Study Notes: A Three-Helix Minibinder Against a Nostocales Cupin Protein

The target is a cupin domain-containing protein from Nostocales, possibly one domain of it: MTDTNELLKTGGGVDHLSSYLFHLEALPSNQHEGGNLRGANEENWPVLVGQNGAVYLIRLEPGGVREPHWHPNAWEINYVISGSAKWVILGTQQENYTFEARKGDVVFAPQGFFHYFENASDNEELVVFIVFNSSTSEAYNDIGIVNSISLIPNDILATLFGVSPDFFNNLPKIVKPVTIVKKRSSHS
The starting binder is a minibinder of 86 residues: GSAEERRRALNVLLKLIGIYGKAKQLLAEAPNATPEERARADAVFEQMEKIMNQMLKDYAGNPKIKKLIENFKKEFKKIYDKFKAS

Folding the sequences together gives this model.
């Protein structure tokens, strides 16, 4: 006897039979050099409207980094499904909280706090499940450091770092979302 | 100043610039936004304003940083007022 429930799975996103089931892993991902991100929010999962919740799945290759960023309207809870991560949470008074998180660990990033993480392994993928207490998409929730730095004039950056403006003259100005990057190669 | 003072100023400035950039983005998108998209944008403006107000409390004892936050709040208010009027 064929199991008809298994025949009804069609791909990523909202299940064709139940609006309360979302096939997250099968969803097409936003690919970047260092990894990918996919998620469910109120724009692609309508039952989340008004529920203050969204979920994402991020995969980082060795050398992959989720850029420093923060969220104006949400905290972030991260569950490490597999692999290991080096996490940094930037405090409000120059305190940096740095730690490793491994399979089964949970990391909390407070609303409004800069944070980033990178794959801590040279040879294994990092997989992290992410929960926000806002149903809106990253277009509203994500403020990335690369775009922020790109908005600062080079003479101001130089003043803040105590260096010649020439340090920044070749820095690209990047206005599109970055999200995930990859470290420059190691030659080992 | 000192390296510590420069680091504090950079952390504050990066957050304020991020707020400014997001505000400009939301304003630029407003003419083509649906009512639902507009409500989402307005909620983000409100949260960013709350964040800057908290920053003023956190840095109340630092006149230079406080002034920086106040200057950014003025520019933010201009953007938010245009958004509300759009």
């Amino acid at each position: 006897m064929t199991d008809t429930n298994e025949l009804l799975k069609t791909g990523g996103g909202v299940d064709h039979l139940s609006s309360y089931l979302f096939h997250l892993e099968a969803l097409p991902s936003n690919q970047h050099e260092g990894g990918n991100l996919r998620g469910a929010n109120e724009e692609n999962w309508p039952v989340l409207v008004g529920q203050n919740g969204a979920v994402y799945l991020i995969r980082l290759e060795p050398g992959g980094v989720r850029e420093p960023h923060w969220h104006p309207n949400a905290w972030e809870i991260n569950y490490v499904i597999s692999g290991s991560a080096k996490w940094v949470i930037l405090g409000t008074q120059q305190e940096n909280y740095t730690f490793e998180a491994r399979k089964g660990d949970v990391v909390f990033a407070p609303q409004g706090f800069f944070h980033y993480f990178e794959n801590a392994s040279d040879n294994e993928e990092l997989v992290v499940f992410i929960v926000f207490n806002s149903s809106t998409s990253e277009a509203y929730n994500d403020i990335g450091i690369v775009n922020s730095i790109s908005l600062i004039p080079n003479d101001i950056l130089a003043t803040l770092f105590g260096v010649s403006p020439d340090f920044f003259n070749n820095l690209p100005k990047i206005v599109k979302p970055v999200t995930i990057v990859k470290k420059r190669s190691s030659h080992s | 100043g000192s390296a510590e003072e420069r680091r504090r100023a950079l952390n504050v400035l990066l957050k304020l610039i991020g707020i400014y950039g997001k505000a400009k983005q939301l304003l630029a998108e407003a003419p083509n936004a649906t009512p639902e998209e507009r409500a989402r944008a307005d909620a983000v403006f409100e949260q960013m304003e709350k964040i800057m107000n908290q920053m003023l409390k956190d840095y109340a004892g630092n006149p230079k940083i406080k002034k920086l936050i106040e200057n950014f709040k003025k520019e933010f208010k201009k953007i938010y007022d245009k958004f509300k009027a759009s």

Cupins are known for their barrel of beta strands. The site used here combines loops, including target residues Glu42, Trp70, Pro72, Gln94, Gly112, Phe114 and Tyr140, with helices that offer greasy residues such as Ile145, Leu151, Ile152, Leu160 and Phe161. The binder covers it mainly with helices 1 and 2. No laboratory test stands behind these notes: the structures and the effects on binding are all a model's predictions. Each step below changes the current lead, meaning the best design so far, and asks what follows.

1. If Leu14 to Asn and Met48 to Lys were made together, would you call the result a stronger or weaker binder? Leu14, on helix 1, lies against target Phe114, Ile145 and Ile149. Met48, on helix 2, only grazes target Pro72 and Ile143. Weaker, by a large predicted margin, so the starting design remains the current lead. The model no longer settles on a way for the variant to dock. A likely reason is that Asn14 puts a polar group where the target offers greasy surface.

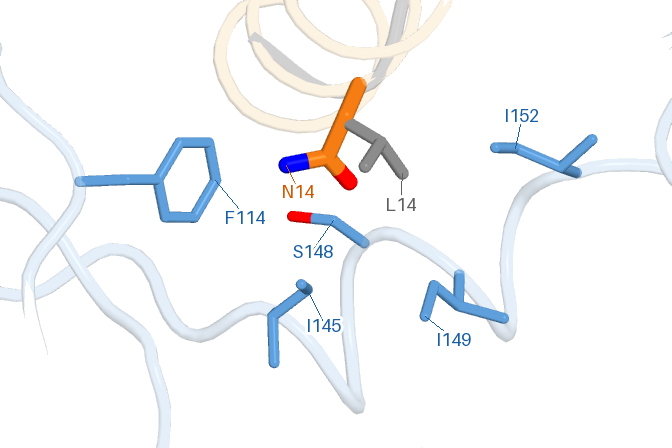
Leu14 to Asn, laid onto the earlier design's pose, near target Phe114, Ile145 and Ile149; the old side chain is gray, the new one orange and the target's residues blue. These views use one predicted model apiece and draw its polar contacts as dashes; a bond that most other predictions lack is treated as absent in the text.

2. Rate Arg6 to Lys, Ile17 to Val and Arg40 to Gln as a set: helps, hurts, or neutral? Arg6 makes slight contact with target Leu160, and Ile17 sits on target Ser148, Leu151 and Ile152. Arg40, on helix 2, forms a salt bridge with target Glu42 and also touches Thr136 and Tyr140. Hurts, and the predicted loss is large; the lead is unchanged. No trustworthy placement emerges for any of the three new residues. Gln40 has no charge to offer Glu42, which probably contributes, though the set does not isolate it.

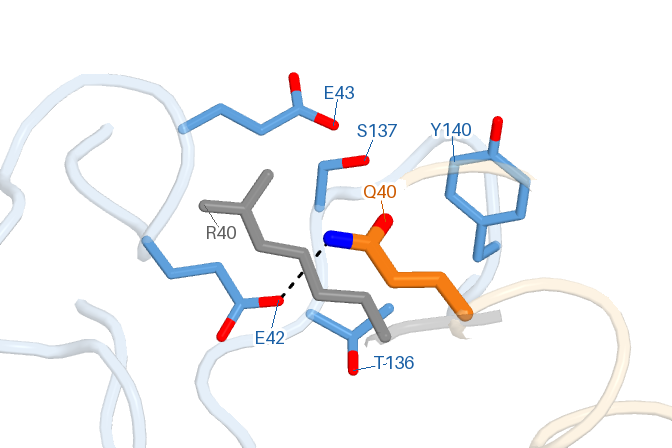
Arg40 to Gln, with target Glu42, Glu43, Thr136 and Tyr140.

3. Statement: Arg7 to Glu with Lys22 to Met would impair recognition of the target. True? Arg7 brushes target Gln94. The Lys22 side chain hydrogen-bonds to the backbone of target Ala139 and Asp142 and rests on Ile143. Not true; recognition is predicted to stay about steady, and the lead is kept as it was. Glu7 now brushes target Asn96, while Met22 lies against Tyr140 and Ile143 without the hydrogen bonds. Elsewhere, binder Asp58 gains a hydrogen bond to target Gln93, which may help offset that loss.

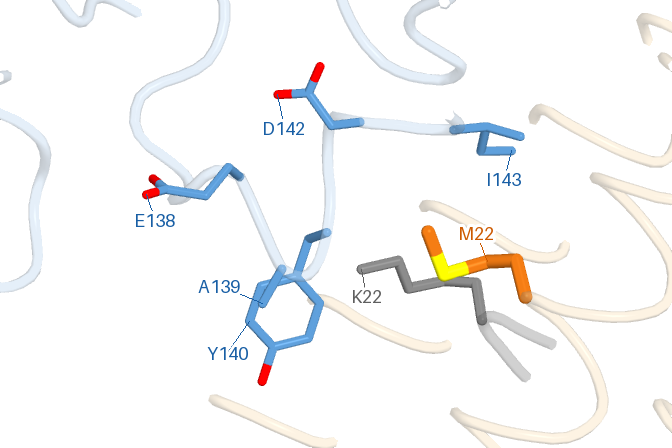
Lys22 to Met, with target Ala139, Tyr140, Asp142 and Ile143.

4. Assess whether the variant with Gly18 to Ile and Arg40 to His is likely to gain or lose affinity for the target. Gly18, on helix 1, comes lightly against target Ile143 and Ser148; Arg40 holds its salt bridge with target Glu42. Likely to lose affinity, and heavily, according to the model, so the mutations are dropped. The predicted complex loses its definition, leaving no new contacts to read. Ile18 is far bulkier than glycine and may simply lack room, but the change at position 40 could matter as much.

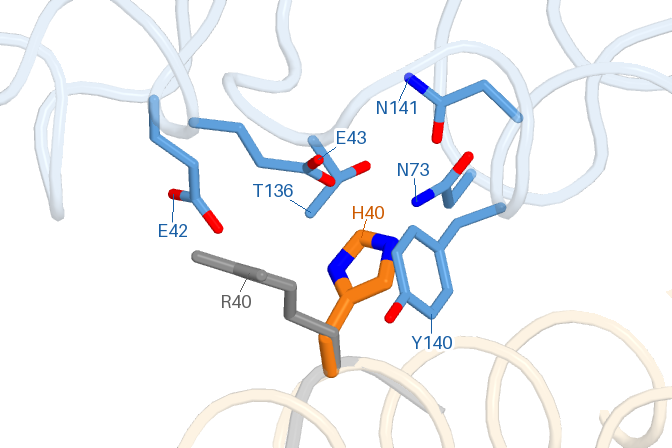
Arg40 to His, laid onto the earlier design's pose, near target Glu42, Glu43, Thr136 and Tyr140.

5. If Glu5 to Arg, Ile17 to Val and Glu36 to Lys were made, would you call the result a stronger or weaker binder? Glu5 has no lasting contact with the target. Ile17 covers target Ser148, Leu151 and Ile152, and Glu36 sits near target Glu42, a like charge. Neither; it is predicted to be comparable to before, and the lead does not change. Val17 keeps all three of the contacts that Ile17 had, Arg5 still finds no partner, and Lys36 merely grazes target Val49. Valine is only slightly smaller than isoleucine and just as greasy, which probably explains why the swap is tolerated here.

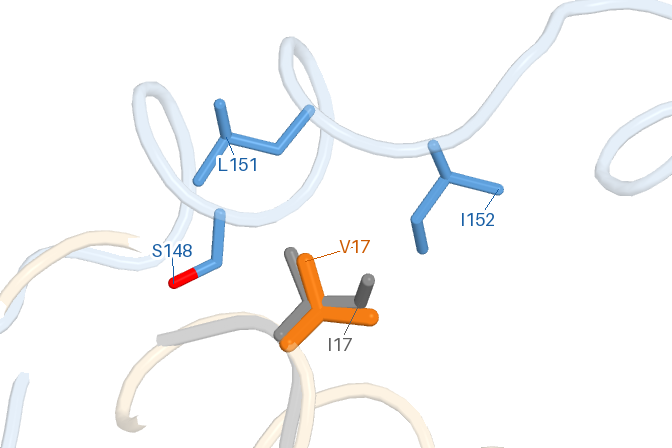
Ile17 to Val, with target Ser148, Leu151 and Ile152.

6. Rate Ile19 to Gly plus Arg40 to His: helps, hurts, or neutral? Ile19, on helix 1, lies against target Trp70, and Arg40 pairs with target Glu42 while touching Thr136 and Tyr140. Hurts, with a large predicted drop; the lead stands. The model cannot place the variant with any assurance. Glycine has no side chain to cover Trp70, a plausible part of the cause, but the two mutations are not separated.

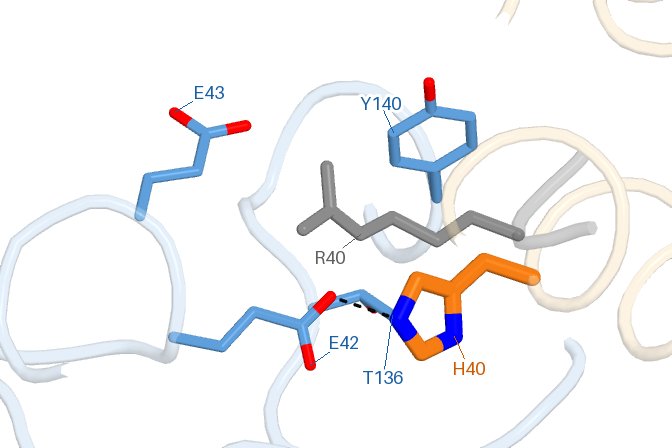
Arg40 to His, with target Glu42, Glu43, Thr136 and Tyr140.

7. Statement: Gly18 to Asn, Arg40 to Asn and Gln47 to Thr would together impair recognition of the target. True? Gly18 lightly meets target Ile143 and Ser148, and Arg40 has its salt bridge with target Glu42. Gln47, on helix 2, touches target Asn73 and hydrogen-bonds to Gln111. True, recognition is predicted to be badly impaired, and the lead carries on unaltered. The new residues have no dependable position against the target. Asn40 is short and uncharged, so it probably cannot replace the pairing with Glu42.

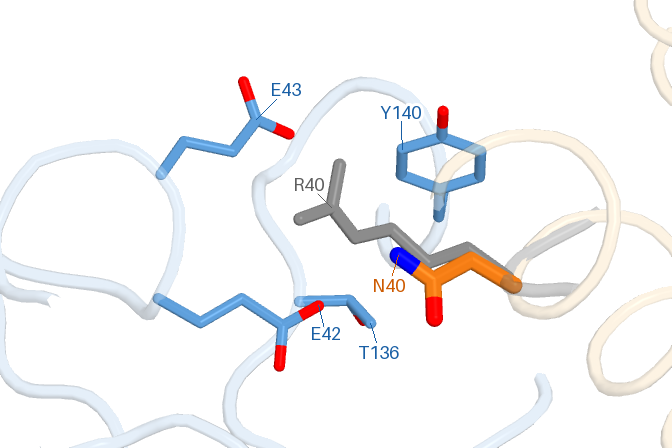
Arg40 to Asn, laid onto the earlier design's pose, near target Glu42, Glu43, Thr136 and Tyr140.

8. Assess whether the variant with Lys22 to Tyr and Arg40 to Leu is likely to gain or lose affinity for the target. The Lys22 side chain hydrogen-bonds to the backbone of target Ala139 and Asp142, and Arg40 pairs with target Glu42. Likely to lose affinity, by a wide predicted margin; neither mutation is kept. Again the docking becomes uncertain. Leu40 gives the acidic Glu42 a greasy neighbor instead of a positive charge, a probable factor, although Tyr22 may share the blame.

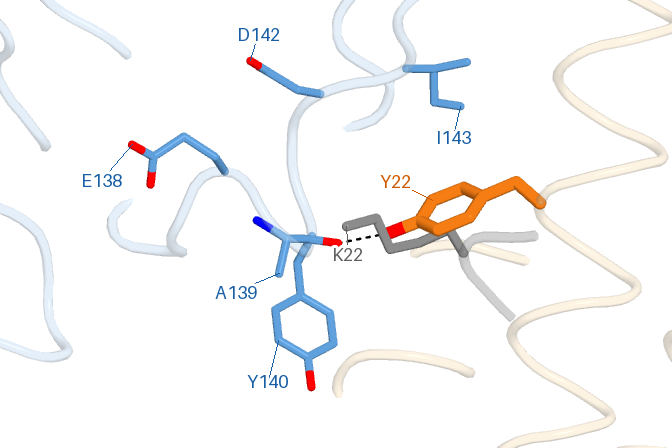
Lys22 to Tyr, with target Ala139, Tyr140, Asp142 and Ile143.

9. If Leu14 to Trp, Gly21 to Val and Glu37 to Met were made, would you call the result a stronger or weaker binder? Leu14 fills in against target Phe114, Ile145 and Ile149. Gly21 comes close to target Leu151, and Glu37 skims target Tyr140. Weaker, and much so by the prediction, leaving the lead in place. The model finds no convincing arrangement for the complex. Trp14 is greasy, as the old leucine is, so its larger size is the likelier problem there; the other two mutations cannot be excluded.

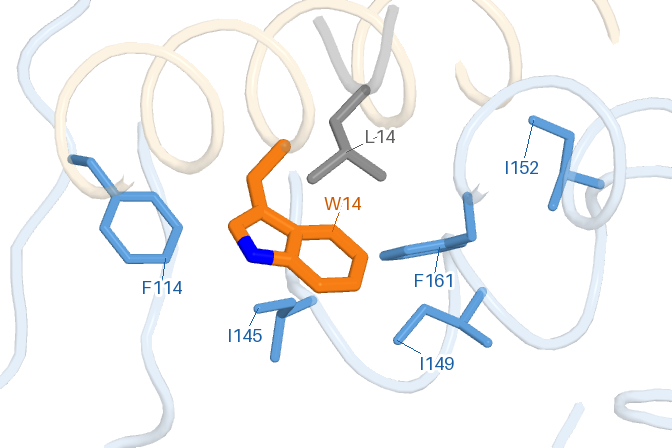
Leu14 to Trp, with target Phe114, Ile145 and Ile149.

10. Rate Lys22 to Tyr with Gln47 to Leu: helps, hurts, or neutral? Lys22 hydrogen-bonds through its side chain to the backbone of target Ala139 and Asp142. Gln47 touches target Asn73 and hydrogen-bonds to Gln111. Hurts, with another large predicted loss, and the lead is retained. No reliable contacts can be read for either new residue. Position 22 accepts the flexible Met in step 3, so the bulky ring of tyrosine may be what fits badly, though Leu47 also gives up a polar partner.

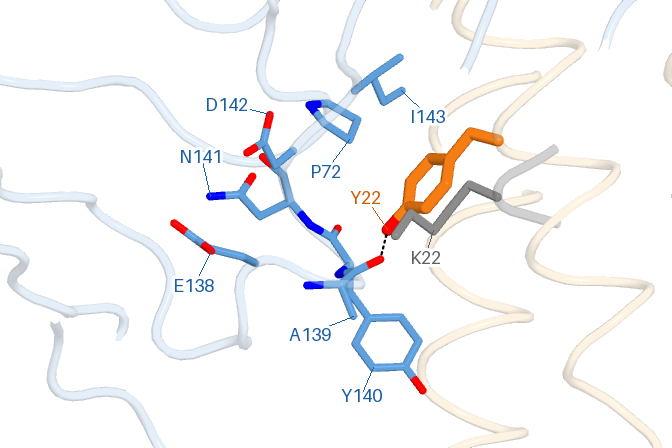
Lys22 to Tyr, with target Ala139, Tyr140, Asp142 and Ile143.

11. Statement: Leu13 to Phe and Arg40 to Lys would impair recognition of the target. True? Leu13, on helix 1, sits against target Ile152 and Leu160; Arg40 forms its salt bridge with target Glu42. True, recognition is predicted to be severely impaired, so the lead is not replaced. The binding pose dissolves in the model. Lys40 keeps the positive charge, so lost charge cannot be the explanation. The bulkier Phe13 may be, but the pair leaves this open.

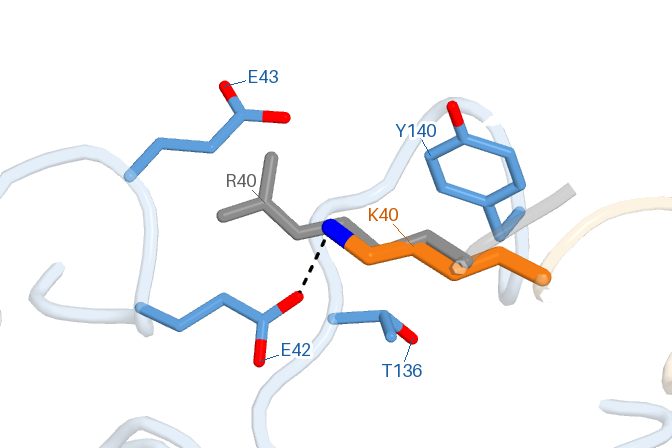
Arg40 to Lys, with target Glu42, Glu43, Thr136 and Tyr140.

12. Assess whether the variant with Glu4 to Ala, Lys15 to Tyr and Asn71 to Phe is likely to gain or lose affinity for the target. Glu4 lies near target Gln94. Lys15, on helix 1, rests on target Trp70 and its side chain hydrogen-bonds to the backbone of Gly112. Asn71, on helix 3, has no lasting contact. Likely to gain affinity, a plain predicted improvement, and all three mutations enter the current lead. Tyr15 touches Trp70, Gly112 and Phe114 and hydrogen-bonds to the backbone of the last two. Ala4 and Phe71 hold nothing on the target, and Gln47 loses its contacts with Asn73 and Gln111. An aromatic ring probably suits Trp70 and Phe114 better than lysine does, but the set does not prove it.

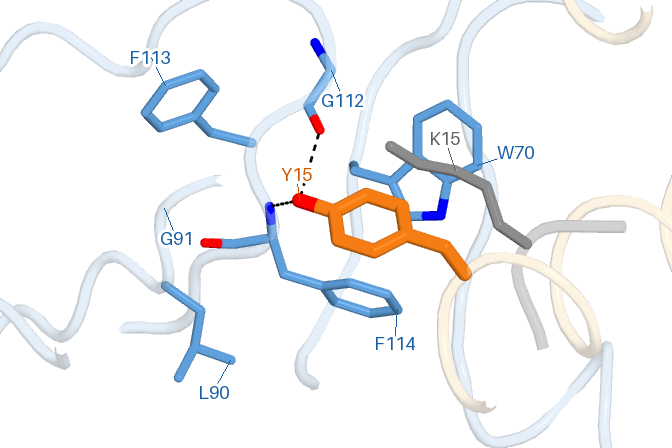
Lys15 to Tyr, with target Trp70, Gly112, Phe113 and Phe114.

13. If Gly18 to Ser and Ile51 to His were made, would you call the result a stronger or weaker binder? Gly18 has only light contact with target Ile143 and Ser148, while Ile51, on helix 2, rests on target Trp70. Stronger, by a large predicted margin, and both mutations join the current lead. Ser18 hydrogen-bonds to Trp70 and touches Phe114; His51 stays on Trp70 and reaches Gly112. Some contacts fade, including the hydrogen bond from binder Tyr59 to the backbone of target Thr92. Serine is perhaps small enough to fit where glycine was while adding a polar group, though the share due to His51 is unknown.

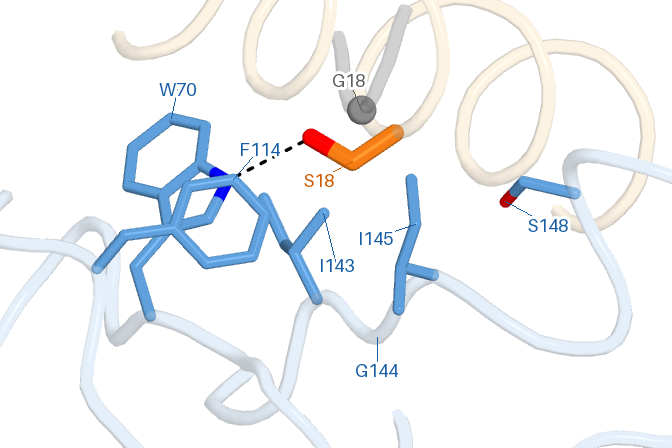
Gly18 to Ser, with target Trp70, Phe114, Ile143 and Ser148.

14. Rate Arg40 to Gln and Val44 to Ala: helps, hurts, or neutral? In the current lead Arg40 keeps its salt bridge with target Glu42 and touches Tyr140, which Val44 also covers. Hurts, and the predicted fall is large; the lead stays put. The model loses track of how the variant sits. Together the mutations remove a charge facing Glu42 and some greasy bulk beside Tyr140, which probably weakens this edge, without showing which counts more.

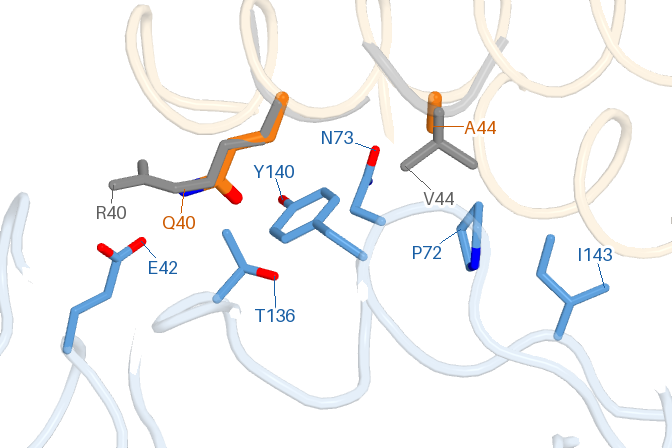
Arg40 to Gln and Val44 to Ala, laid onto the earlier design's pose, near target Glu42, Pro72, Thr136 and Tyr140.

15. Statement: Leu26 to Arg and Phe72 to Lys would impair recognition of the target. True? Leu26, late in helix 1, makes slight contact with target Tyr140, and Phe72, on helix 3, lies against target Leu160. True, recognition is predicted to suffer greatly, and the mutations are set aside. Neither new side chain is placed with confidence. Both swaps put a charge where a greasy residue was, a likely mismatch at least for Lys72 beside Leu160.

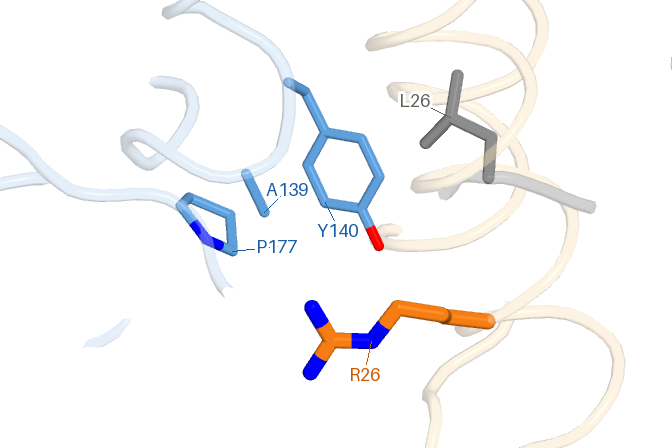
Leu26 to Arg, laid onto the earlier design's pose, near target Ala139, Tyr140 and Pro177.

16. Assess whether the variant with Asn11 to Ile and Lys24 to Arg is likely to gain or lose affinity for the target. Asn11, on helix 1, loosely meets target Leu90, Gly91, Gln93 and Asn96. Lys24, further along that helix, just reaches target Leu151. Likely to gain affinity, a plain predicted gain, so both mutations are carried forward. Ile11 now rests on Gln94. The Arg24 side chain hydrogen-bonds to the backbone of Leu151 and lies on Pro153, and the Lys22 backbone gains a hydrogen bond to Ser148. Arginine's larger polar group may explain the firmer hold at position 24, but the two mutations are untested apart.

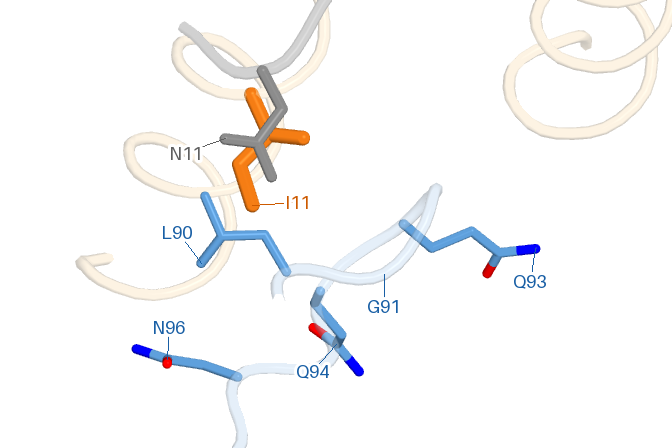
Asn11 to Ile, with target Leu90, Gly91, Gln93, Gln94 and Asn96.

17. If Arg8 to Asn, Ile17 to Asn and Asp58 to Glu were made, would you call the result a stronger or weaker binder? Arg8 rests on target Gln94, Ile17 covers target Ile152, Leu160 and Phe161, and Asp58 has no steady contact. Weaker, by a large predicted margin, so the lead is unchanged. Glu58 gains a hydrogen bond to Thr92, but Asn8 only skims Gln93 and Gln94, and Asn17 keeps Ile152 alone. The backbone hydrogen bonds from Ser18 and Lys22 to Ser148 also vanish. Polar Asn17 is probably a poor match for this greasy patch.

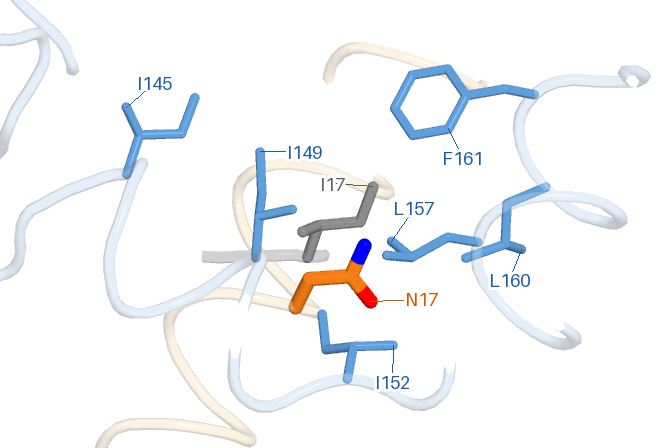
Ile17 to Asn, with target Ile152, Leu160 and Phe161.

18. Rate Tyr15 to Ile and Val44 to Met: helps, hurts, or neutral? Tyr15 touches target Trp70 and Phe114 and hydrogen-bonds to the backbone of Gly112 and Phe114, while Val44 covers target Pro72 and Tyr140. Hurts, with a large predicted loss, and the lead survives intact. Met44 actually adds contacts with Asn141 and Ile143, but Ile15 retains only a faint touch on Trp70. Isoleucine has neither the ring nor the hydroxyl of tyrosine, which probably costs more than Met44 returns.

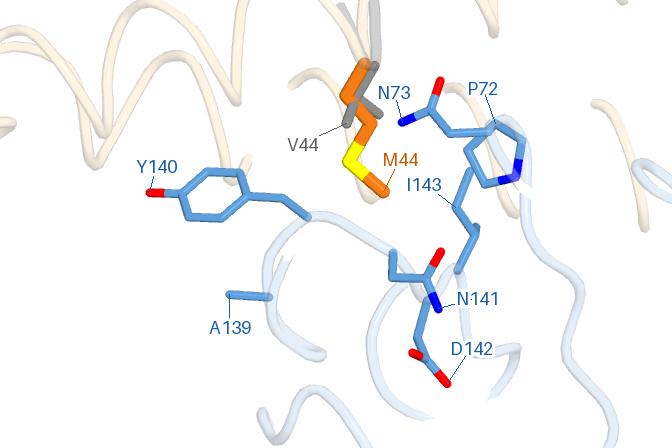
Val44 to Met, with target Pro72, Tyr140, Asn141 and Ile143.

The best design overall is therefore the lead from step 16, which combines the mutations of steps 12, 13 and 16 and is predicted to bind far better than the starting design: GSAAERRRALIVLLYLISIYGKARQLLAEAPNATPEERARADAVFEQMEKHMNQMLKDYAGNPKIKKLIEFFKKEFKKIYDKFKAS

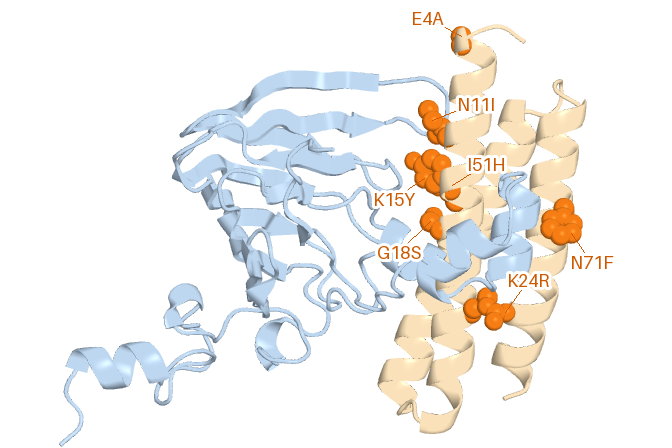
The whole final complex, with the target pale blue, the binder pale orange and the side chains that differ from the start shown as orange spheres.

What does this target want from a binder? The predictions favor a greasy face on helix 1. Leucine at 13 and 14 and isoleucine at 17 and 19 meet the target's Trp70, Phe114, Ile145, Ile152, Leu160 and Phe161. Asparagine at 14 or 17 appears in sets that fail, as do tryptophan at 14, phenylalanine at 13 and glycine at 19. Valine at 17 is tolerated in one set and present in one that fails, so it is not clearly at fault.

Around Trp70 and Phe114, the predictions favor tyrosine at 15, a small serine at 18 and histidine at 51. Tyrosine has the best support, since it arrives with a gain and leaves with a loss, though never alone. Isoleucine and asparagine at 18 both accompany failures, which fits a need for something small.

On helix 2, arginine at 40 faces target Glu42 and is best left in place. Every replacement tried there, even lysine, comes with a large predicted loss, but always beside another mutation. Valine at 44 also looks worth keeping, with the same doubt. At 22, lysine or methionine seems acceptable, while tyrosine coincides with failure twice. Arginine at 24 and isoleucine at 11 are favored only as a pair. The general advice is to match greasy with greasy, keep a positive charge facing Glu42, and avoid oversized side chains where helix 1 lies close to the target.